The target was a bacterial protein containing an Mrr-like N-terminal domain, named after the Mrr restriction system protein. Its binding site combined a helical surface with adjoining loops and was engaged by a nanobody (VHH) of 113 residues, numbered here sequentially along the chain. No binder was made or assayed; all structures and binding effects were predicted.

Target sequence: MMIPDFQSIMLPLLKISEDKKEHTLQEVRNSLADYFNLTKEEKSKLLSKSKQPVFNNRVGWARTYLKKAGLLEYTPKGHFRITERGLKVLQEKPSIINVKYLKQFPELLEFIKPTKKEKKIKDKGIELLLEEKTPEDLLEIG

Starting nanobody: QVQLVESGGGLVQPGRSLRLSCAASGYDISGYAVAWYRQAPGKQRELVASINSSGRTKYADSVKGRFTISRDNGKNTVYLQMNSLKPEDTAVYYCNVRLTPYWGQGTQVTVSS

Predicted starting complex, target first:
């Protein structure tokens, strides 16, 4: 079972948003599941604690990172759309958008800046750190 | 300048094989899903096969077991191996980098006695 990690989801998610329209998280989850050829089993796999689908959570994280990097913005309805920065990134025709790519944006660097506690787990990779966390968990911390 | 060039089409007898190539230039396709579509005269364009960036494939039911999509990212190229061809496979075949407006000009495949 090979569910895409959130970093591999960022580029196609941004491409779906290129139409400059508002998008919902559920809408893009459905489109991306088709884009990645996910099986019904893969779409149904749940996080052990929150019981949210693993893929849906990873799409949520991809959106969160793109938003924090300034490539997407939230709308008044709680949806999202691409920003002018996001459009300029796509005009560059990138073959990959991952966290390393997003570090060129100062806003993302502030978002991922480790606390002293988080420095201890940074060596395990960001995917392992986020495996059971949801984007909503981070909003509750603030 | 982005260009997709399909090649490998032709006229073949039923039961024979063809291999289509889609070579991209001006755009690195390694991070994208790529798909083959076909369009017969008077019909709508239909999905034939797709391959995502990790190599996972999907096929139309009408071609499963006969066609194989593959990619070579080092050559920036996607292939469609078409075995056991039937007259109903006759169409213009197009490649598309999914989620982009980039399409090839098409290559004709004709399966006829």
């Amino acid at each position: 079972m090979m569910i895409p990690d959130f970093q591999s989801i960022m580029l196609p998610l941004l491409k779906i948003s290129e139409d400059k329209k508002e998008h919902t998280l559920q809408e893009v989850r459905n489109s991306l599941a088709d884009y990645f050829n996910l099986t019904k089993e893969e779409k149904s796999k749940l996080l052990s604690k929150s019981k949210q689908p693993v893929f849906n959570n990873r799409v949520g994280w991809a959106r969160t990172y793109l938003k924090k990097a300034g490539l997407l913005e939230y709308t008044p309805k709680g949806h999202f759309r691409i920003t002018e920065r996001g459009l300029k990134v796509l005009q560059e025709k990138p073959s990959i958008i991952n966290v390393k790519y997003l570090k060129q944006f100062p806003e993302l660097l502030e978002f991922i800046k480790p606390t002293k506690k988080e420095k201890k787990i940074k060596d395990k990779g960001i995917e392992l750190l986020l495996e059971e966390k949801t984007p909503e968990d981070l909003l509750e911390i603030g | 300048q982005v260009q997709l060039v399909e090649s490998g089409g032709g006229l073949v007898q039923p039961g024979r094989s063809l291999r289509l190539s889609c070579a991209a230039s001006g755009y690195d396709i390694s991070g994208y899903a790529v798909a083959w579509y076909r369009q017969a005269p008077g019909k709508q364009r239909e999905l034939v096969a797709s391959i995502n960036s990790s190599g996972r494939t999907k096929y139309a039911d009408s071609v499963k077991g006969r066609f194989t999509i593959s990619r070579d990212n080092g050559k920036n190229t996607v292939y469609l191996q078409m075995n056991s061809l039937k007259p109903e496979d006759t169409a213009v075949y197009y490649c598309n980098v999914r989620l982009t407006p980039y399409w090839g000009q098409g290559t004709q495949v004709t399966v006829s006695s």

In the starting model, the target's helices presented Leu11, Pro12, Lys15, Ile16 and Tyr35 for packing, and Asp34 and Glu42 for salt bridges. Its loops contributed Asn37 and the stretch from Lys93 to Ser95. Each mutant was built from, and compared with, the best design so far, termed the template. All mutations were in the nanobody.

## Mutant 1

The predicted outcome of p.Ala33Asp, p.Thr57Ile, p.Arg98Ile and p.Thr100Val was a large loss of binding, with no reliable pose. In the template, Ala33 and Arg98 lay against target Tyr35, and Arg98 formed a salt bridge with Asp34; the threonines only grazed the target. Removing that positive charge while adding a negative one near Asp34 was plausibly unfavorable, although no mutation was isolated.

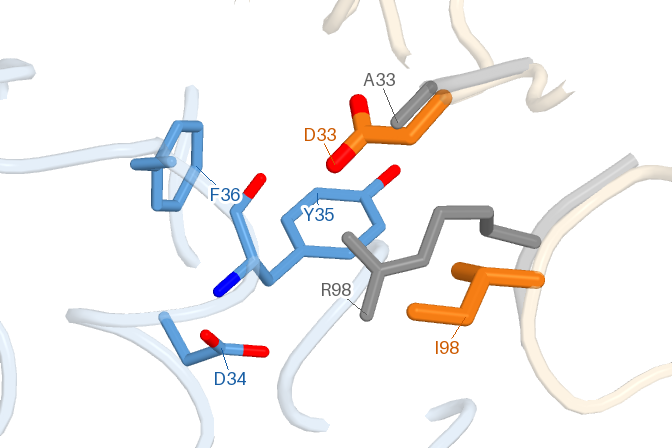
p.Arg98Ile and p.Ala33Asp overlaid on the template pose near Asp34, Tyr35 and Phe36, with old side chains gray, new ones orange and target residues blue. These views use one predicted model apiece and draw its polar contacts as dashes; the text counts only contacts that most of the models share.

## Mutant 2

The mutant carrying p.Tyr32Val, p.Ser50Leu, p.Arg56Tyr and p.Lys58Gln was expected to bind far more weakly than the template and could not be placed with confidence. Arg56 and Lys58 of CDR2 had paired with target Glu42 and Asp34, which neutral replacements could not do ionically. Tyr32 had packed on Leu11 and Lys15, while Ser50 had skimmed Asn37. The lost charges offered one possible explanation.

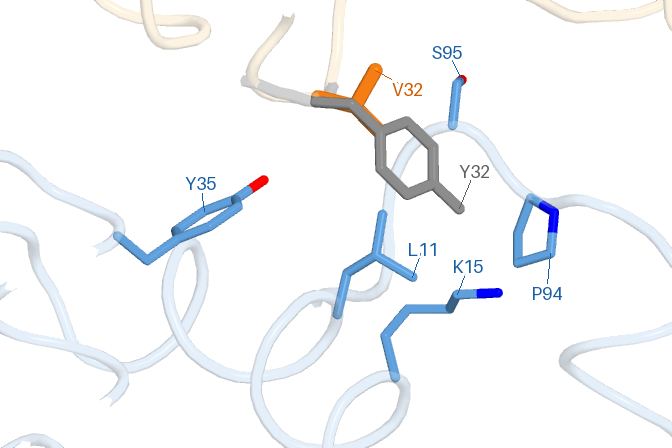
p.Tyr32Val overlaid on the template pose beside target Leu11, Lys15 and Pro94.

## Mutant 3

With p.Ser50Gly and p.Tyr102Arg, predicted affinity declined steeply, and no dependable complex emerged. Ser50 and Tyr102 had made only glancing contact with target Asn37 and Lys93, respectively. An arginine near Lys93 might have been repelled, but such marginal contacts did not explain the size of the effect.

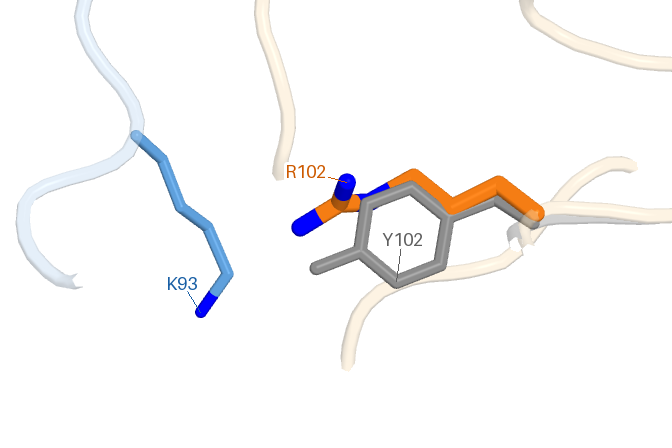
p.Tyr102Arg overlaid on the template pose near target Lys93.

## Mutant 4

For p.Gly31Arg alone, the prediction was a severe loss of affinity, without a credible pose. Gly31 in CDR1 had lightly touched target Leu11, Tyr35 and Ser95. A long, charged side chain may have found no room there, or the loop may have needed the backbone freedom of glycine.

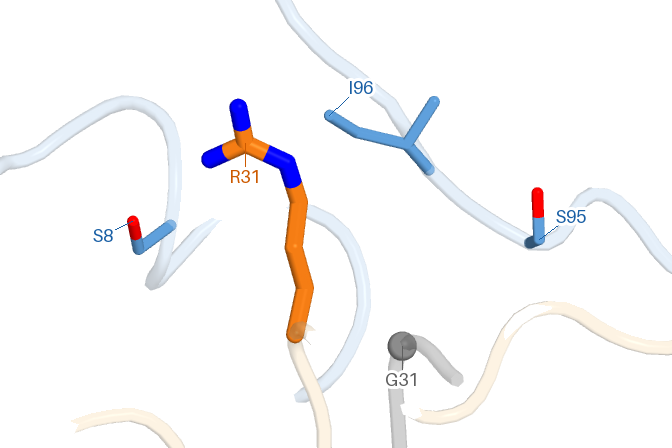
p.Gly31Arg with target Ser8, Ser95 and Ile96.

## Mutant 5

In this binder, p.Thr57Ala was predicted to help binding, and the mutant became the template. Both threonine and alanine only brushed target Asn37, but nearby binder Asn52 gained packing against Phe36. Trimming a β-branched side chain may have let CDR2 settle more closely, suggesting an indirect benefit.

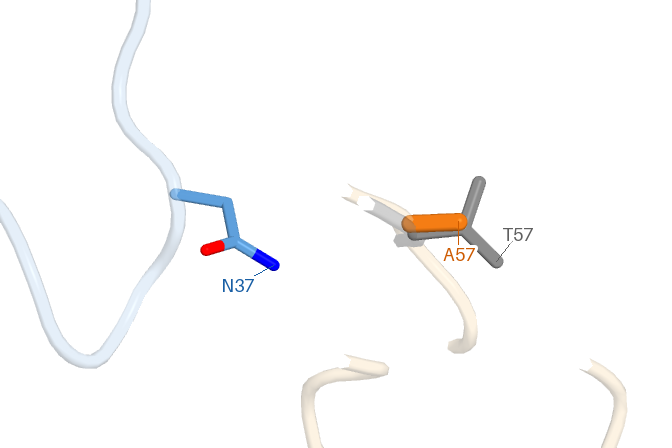
p.Thr57Ala beside target Asn37.

## Mutant 6

The computed verdict on p.Gly26Pro with p.Arg56Asn was a large loss, and the binding mode became uncertain. Arg56 had hydrogen-bonded with target Asn37 and formed the salt bridge to Glu42; asparagine lacked both its reach and its charge. Gly26 had scarcely met Lys93, but proline could have distorted CDR1, so either mutation might have been responsible.

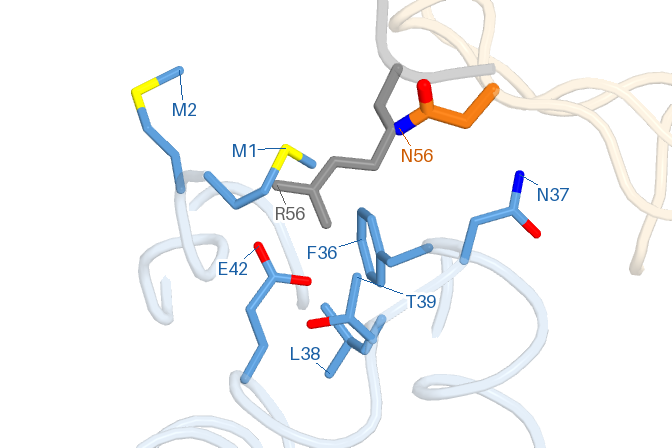
p.Arg56Asn with target Phe36, Asn37, Thr39 and Glu42.

## Mutant 7

Combining p.Gly31Val, p.Ser50Leu, p.Arg98Gln and p.Tyr102Phe resulted in much poorer predicted binding and no trustworthy pose. Of the four original residues, only Arg98 had made substantial contacts, with target Asp34 and Tyr35. Glutamine retained polarity but not charge, and valine added bulk at position 31, where arginine had already been unfavorable. Their contributions could not be separated.

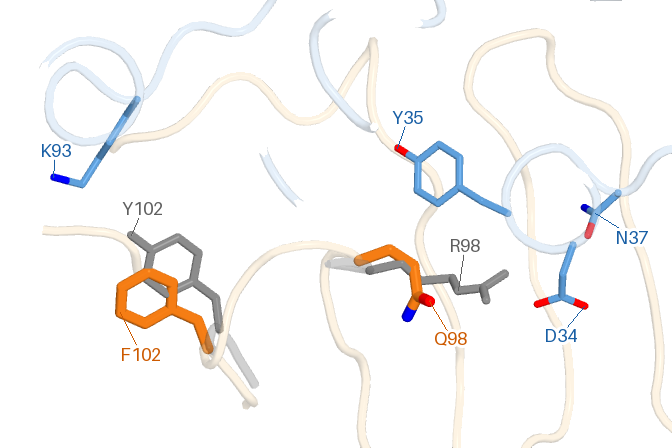
p.Arg98Gln and p.Tyr102Phe overlaid on the template pose near target Asp34, Tyr35 and Lys93.

## Mutant 8

The mutant with p.Ala33Ile, p.Arg56Lys, p.Arg98Val and p.Leu99Tyr was expected to fall far below the template in binding, and its orientation remained unresolved. Leu99 of CDR3 had nestled against target Pro12, Lys15, Ile16 and Tyr35. Larger residues at 33 and 99 may have crowded Tyr35, while valine at 98 could not pair with Asp34. Lysine preserved the charge at 56, but its suitability could not be judged here.

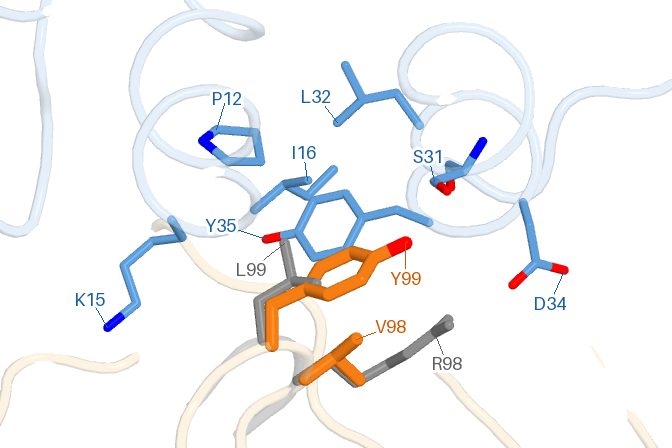
p.Leu99Tyr and p.Arg98Val overlaid on the template pose among target Pro12, Lys15, Ile16, Asp34 and Tyr35.

## Mutant 9

Under p.Ser50Gly and p.Arg56His, modelled affinity dropped sharply, leaving no convincing complex. Histidine, shorter than arginine and mostly uncharged at neutral pH, was an unlikely substitute in the salt bridge to target Glu42. However, the glycine at 50, which removed a hydroxyl near Asn37, had also appeared in mutant 3 and could have contributed.

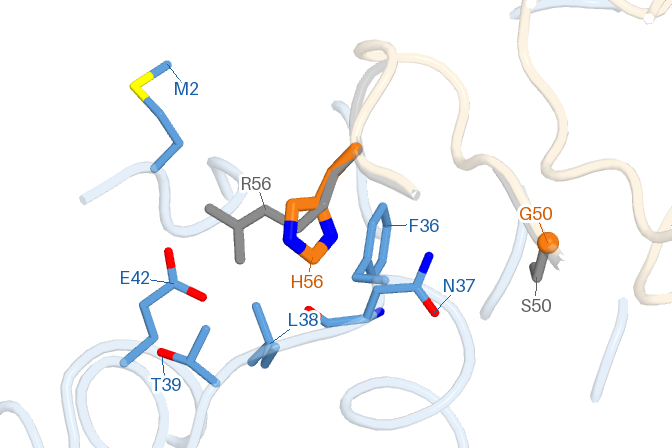
p.Arg56His and p.Ser50Gly overlaid on the template pose near target Asn37 and Glu42.

## Mutant 10

For p.Lys58Asn with p.Arg98Pro, a major loss of affinity was predicted, with no settled pose. Lys58 and Arg98 had both formed salt bridges to target Asp34, while packing on Asn37 and Tyr35, respectively. The pair of mutations removed both of that carboxylate's charged partners, and proline may also have strained CDR3.

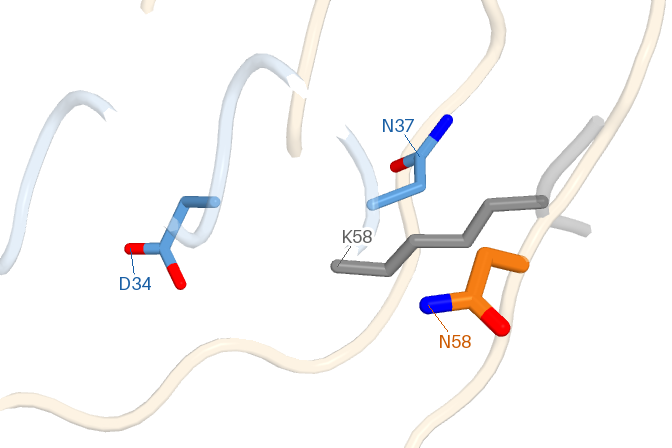
p.Lys58Asn with target Asp34 and Asn37.

## Mutant 11

Together, p.Ala33Phe, p.Ser50Val, p.Asn52Lys and p.Arg56Trp were predicted to hinder binding greatly, and no reliable arrangement was found. The original residues had lined target residues 35 to 37, with Ala33 hydrogen-bonding through its backbone to Tyr35 and Asn52 bonding to the Phe36 backbone. Bulkier side chains probably disturbed this close fit, and tryptophan offered Glu42 no countercharge.

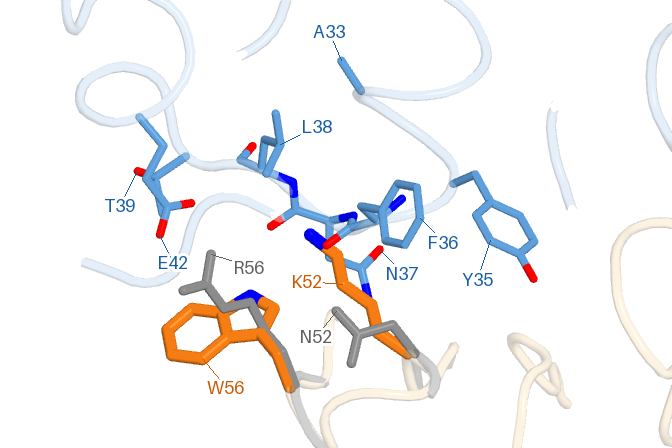
p.Arg56Trp and p.Asn52Lys overlaid on the template pose along target Phe36, Asn37 and Glu42.

## Mutant 12

The computed assessment of p.Gly26Asp, p.Tyr27Trp, p.Lys58Arg and p.Arg98Ser was a large loss of binding, with the pose in doubt. Tyr27 had packed on target Lys93, which Gly26 also approached. Arginine kept a positive charge at 58, but serine at 98 could not maintain the other salt bridge to Asp34. This implicated Arg98 again, without isolating it.

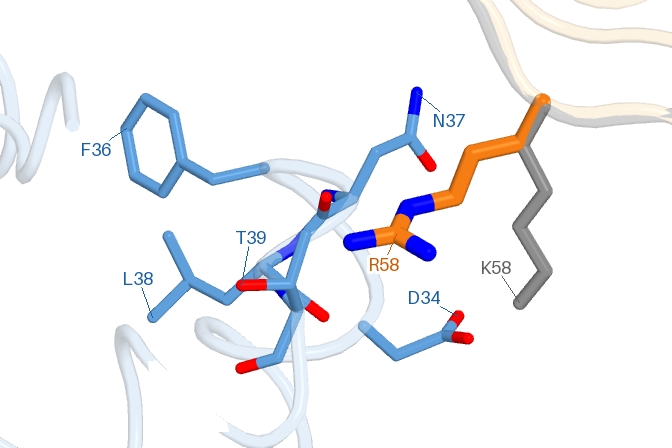
p.Lys58Arg overlaid on the template pose near target Asp34 and Asn37.

## Mutant 13

The modelled outcome of p.Ser30Ala was a clear loss of binding. Ser30 had touched target Ser95 lightly, whereas alanine made no persistent contact, and binder Asn52 lost its packing on Phe36. The serine hydroxyl may have helped position the loops, although its own contact was too slight to account for the result.

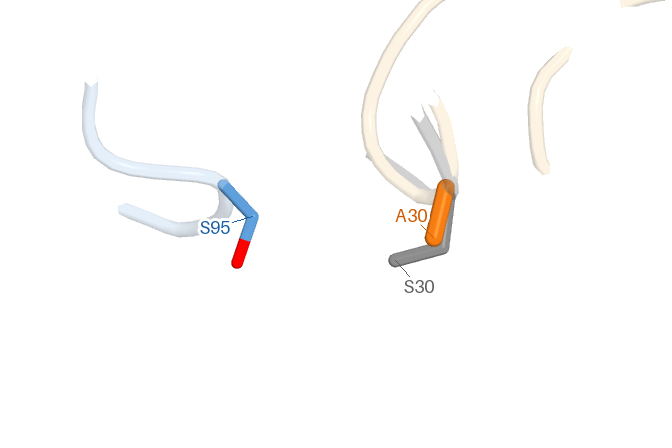
p.Ser30Ala beside target Ser95.

## Mutant 14

The mutant bearing p.Ser30Glu, p.Gly31Arg, p.Tyr32Ile and p.Leu99Phe was expected to bind much more weakly than the template and lacked a credible pose. It altered the CDR1 residues facing target Leu11 and Ser95, and placed a rigid ring where leucine had fitted against Pro12 and Ile16. Since p.Gly31Arg had been highly unfavorable alone, little could be inferred about the others.

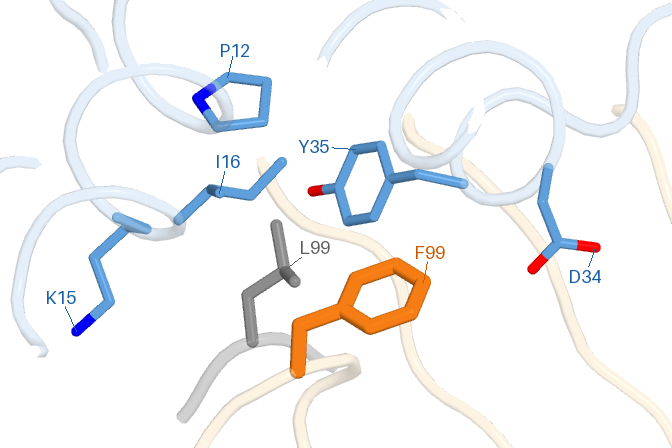
p.Leu99Phe overlaid on the template pose among target Pro12, Lys15, Ile16 and Tyr35.

## Mutant 15

With p.Tyr32Phe, predicted affinity fell far below that of the template. Tyrosine had packed on target Leu11 and Lys15 and hydrogen-bonded to the Pro94 backbone; phenylalanine retained only the Leu11 packing. In this template, the hydroxyl apparently anchored the aromatic ring, and nothing compensated for its removal.

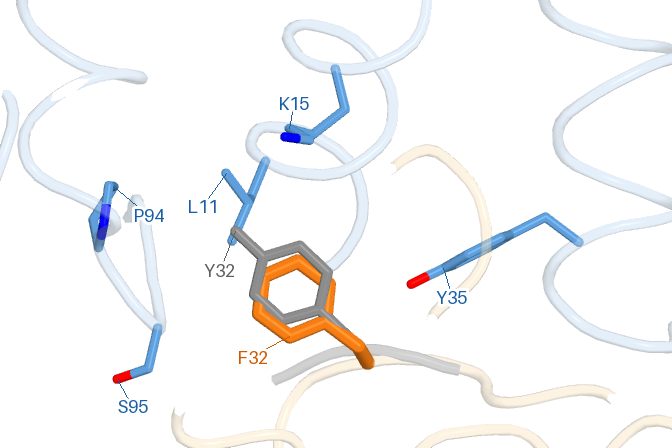
p.Tyr32Phe with target Leu11, Lys15 and Pro94.

## Mutant 16

For p.Tyr32Leu, p.Ala33Ser, p.Ser53Asn and p.Ser54Tyr, the prediction was a gain of affinity, and all four were carried into the new template. Leu32 only skimmed target Leu11, Tyr35 and Ser95, but binder Tyr27 now bonded to the Pro94 backbone, which may explain why Tyr32 had become dispensable. Ser33 preserved the alanine's contacts and added a hydrogen bond to the Tyr35 backbone.

Neither serine at 53 or 54 had made lasting contact. Asn53 now grazed target Ser8 and Phe36, while Tyr54 packed on Met2 and Pro4 and bonded to the Asp5 backbone. Elsewhere, binder Ser50 gained a hydrogen bond to Asn37 and Arg98 one to the Asp34 backbone, although Arg56 lost its bond to the Asn37 backbone. No single mutation could be credited.

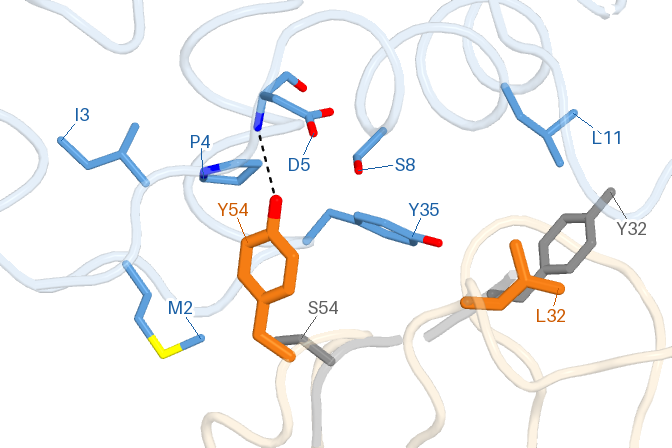
p.Tyr32Leu and p.Ser54Tyr with target Met2, Pro4, Asp5, Leu11 and Tyr35.

## Mutant 17

Together, p.Tyr54Asn and p.Thr100Leu were predicted to aid binding, and both were retained. Asn54 still packed on target Met2 but gave up the Pro4 and Asp5 contacts. Leu100 packed on Lys15, as threonine had in the template, while binder Leu99 lost that contact. Leucine may have better suited the aliphatic stem of Lys15, but the contacts did not readily explain the gain, and neither mutation was tried alone.

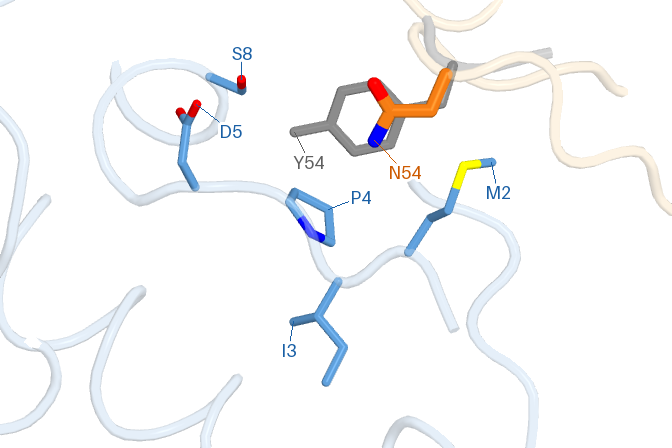
p.Tyr54Asn with target Met2, Pro4 and Asp5.

## The resulting interface

Mutant 17 was the best design overall, with a confidently modelled interface and far better predicted binding than the starting nanobody. It carried p.Tyr32Leu, p.Ala33Ser, p.Ser53Asn, p.Ser54Asn, p.Thr57Ala and p.Thr100Leu.

Final nanobody: QVQLVESGGGLVQPGRSLRLSCAASGYDISGLSVAWYRQAPGKQRELVASINNNGRAKYADSVKGRFTISRDNGKNTVYLQMNSLKPEDTAVYYCNVRLLPYWGQGTQVTVSS

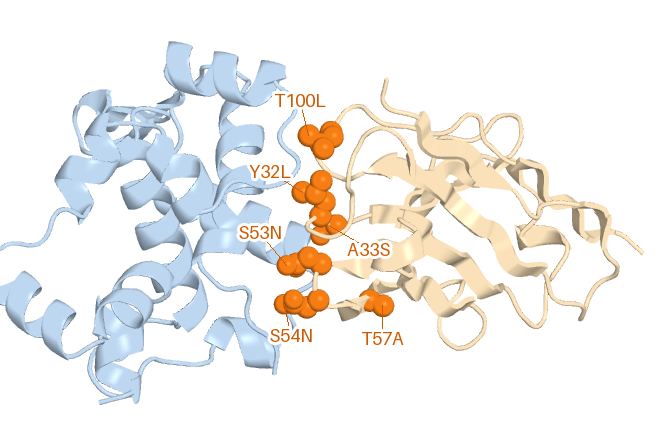
The final complex, with the target pale blue, the binder pale orange and side chains differing from the start as orange spheres.

The predictions favored positive charges facing the target's acidic residues: binder Lys58 and Arg98 at Asp34, and Arg56 at Glu42. Small polar side chains at 33, 50 and 52 suited hydrogen bonding along target Tyr35 to Asn37, supported by alanine at 57. Aliphatic residues suited the helical patch, with Leu99 on Pro12, Ile16 and Tyr35, and Leu100 on Lys15. At the edges, binder Asn54 met Met2, and a tyrosine hydroxyl, finally that of Tyr27, engaged the Pro94 backbone.

The predictions argued most directly against arginine at 31, alanine at 30, and removing the Tyr32 hydroxyl without compensation. They also disfavored replacing the basic residues or adding bulk at 33, 50 and 99, although that evidence came only from combined mutations.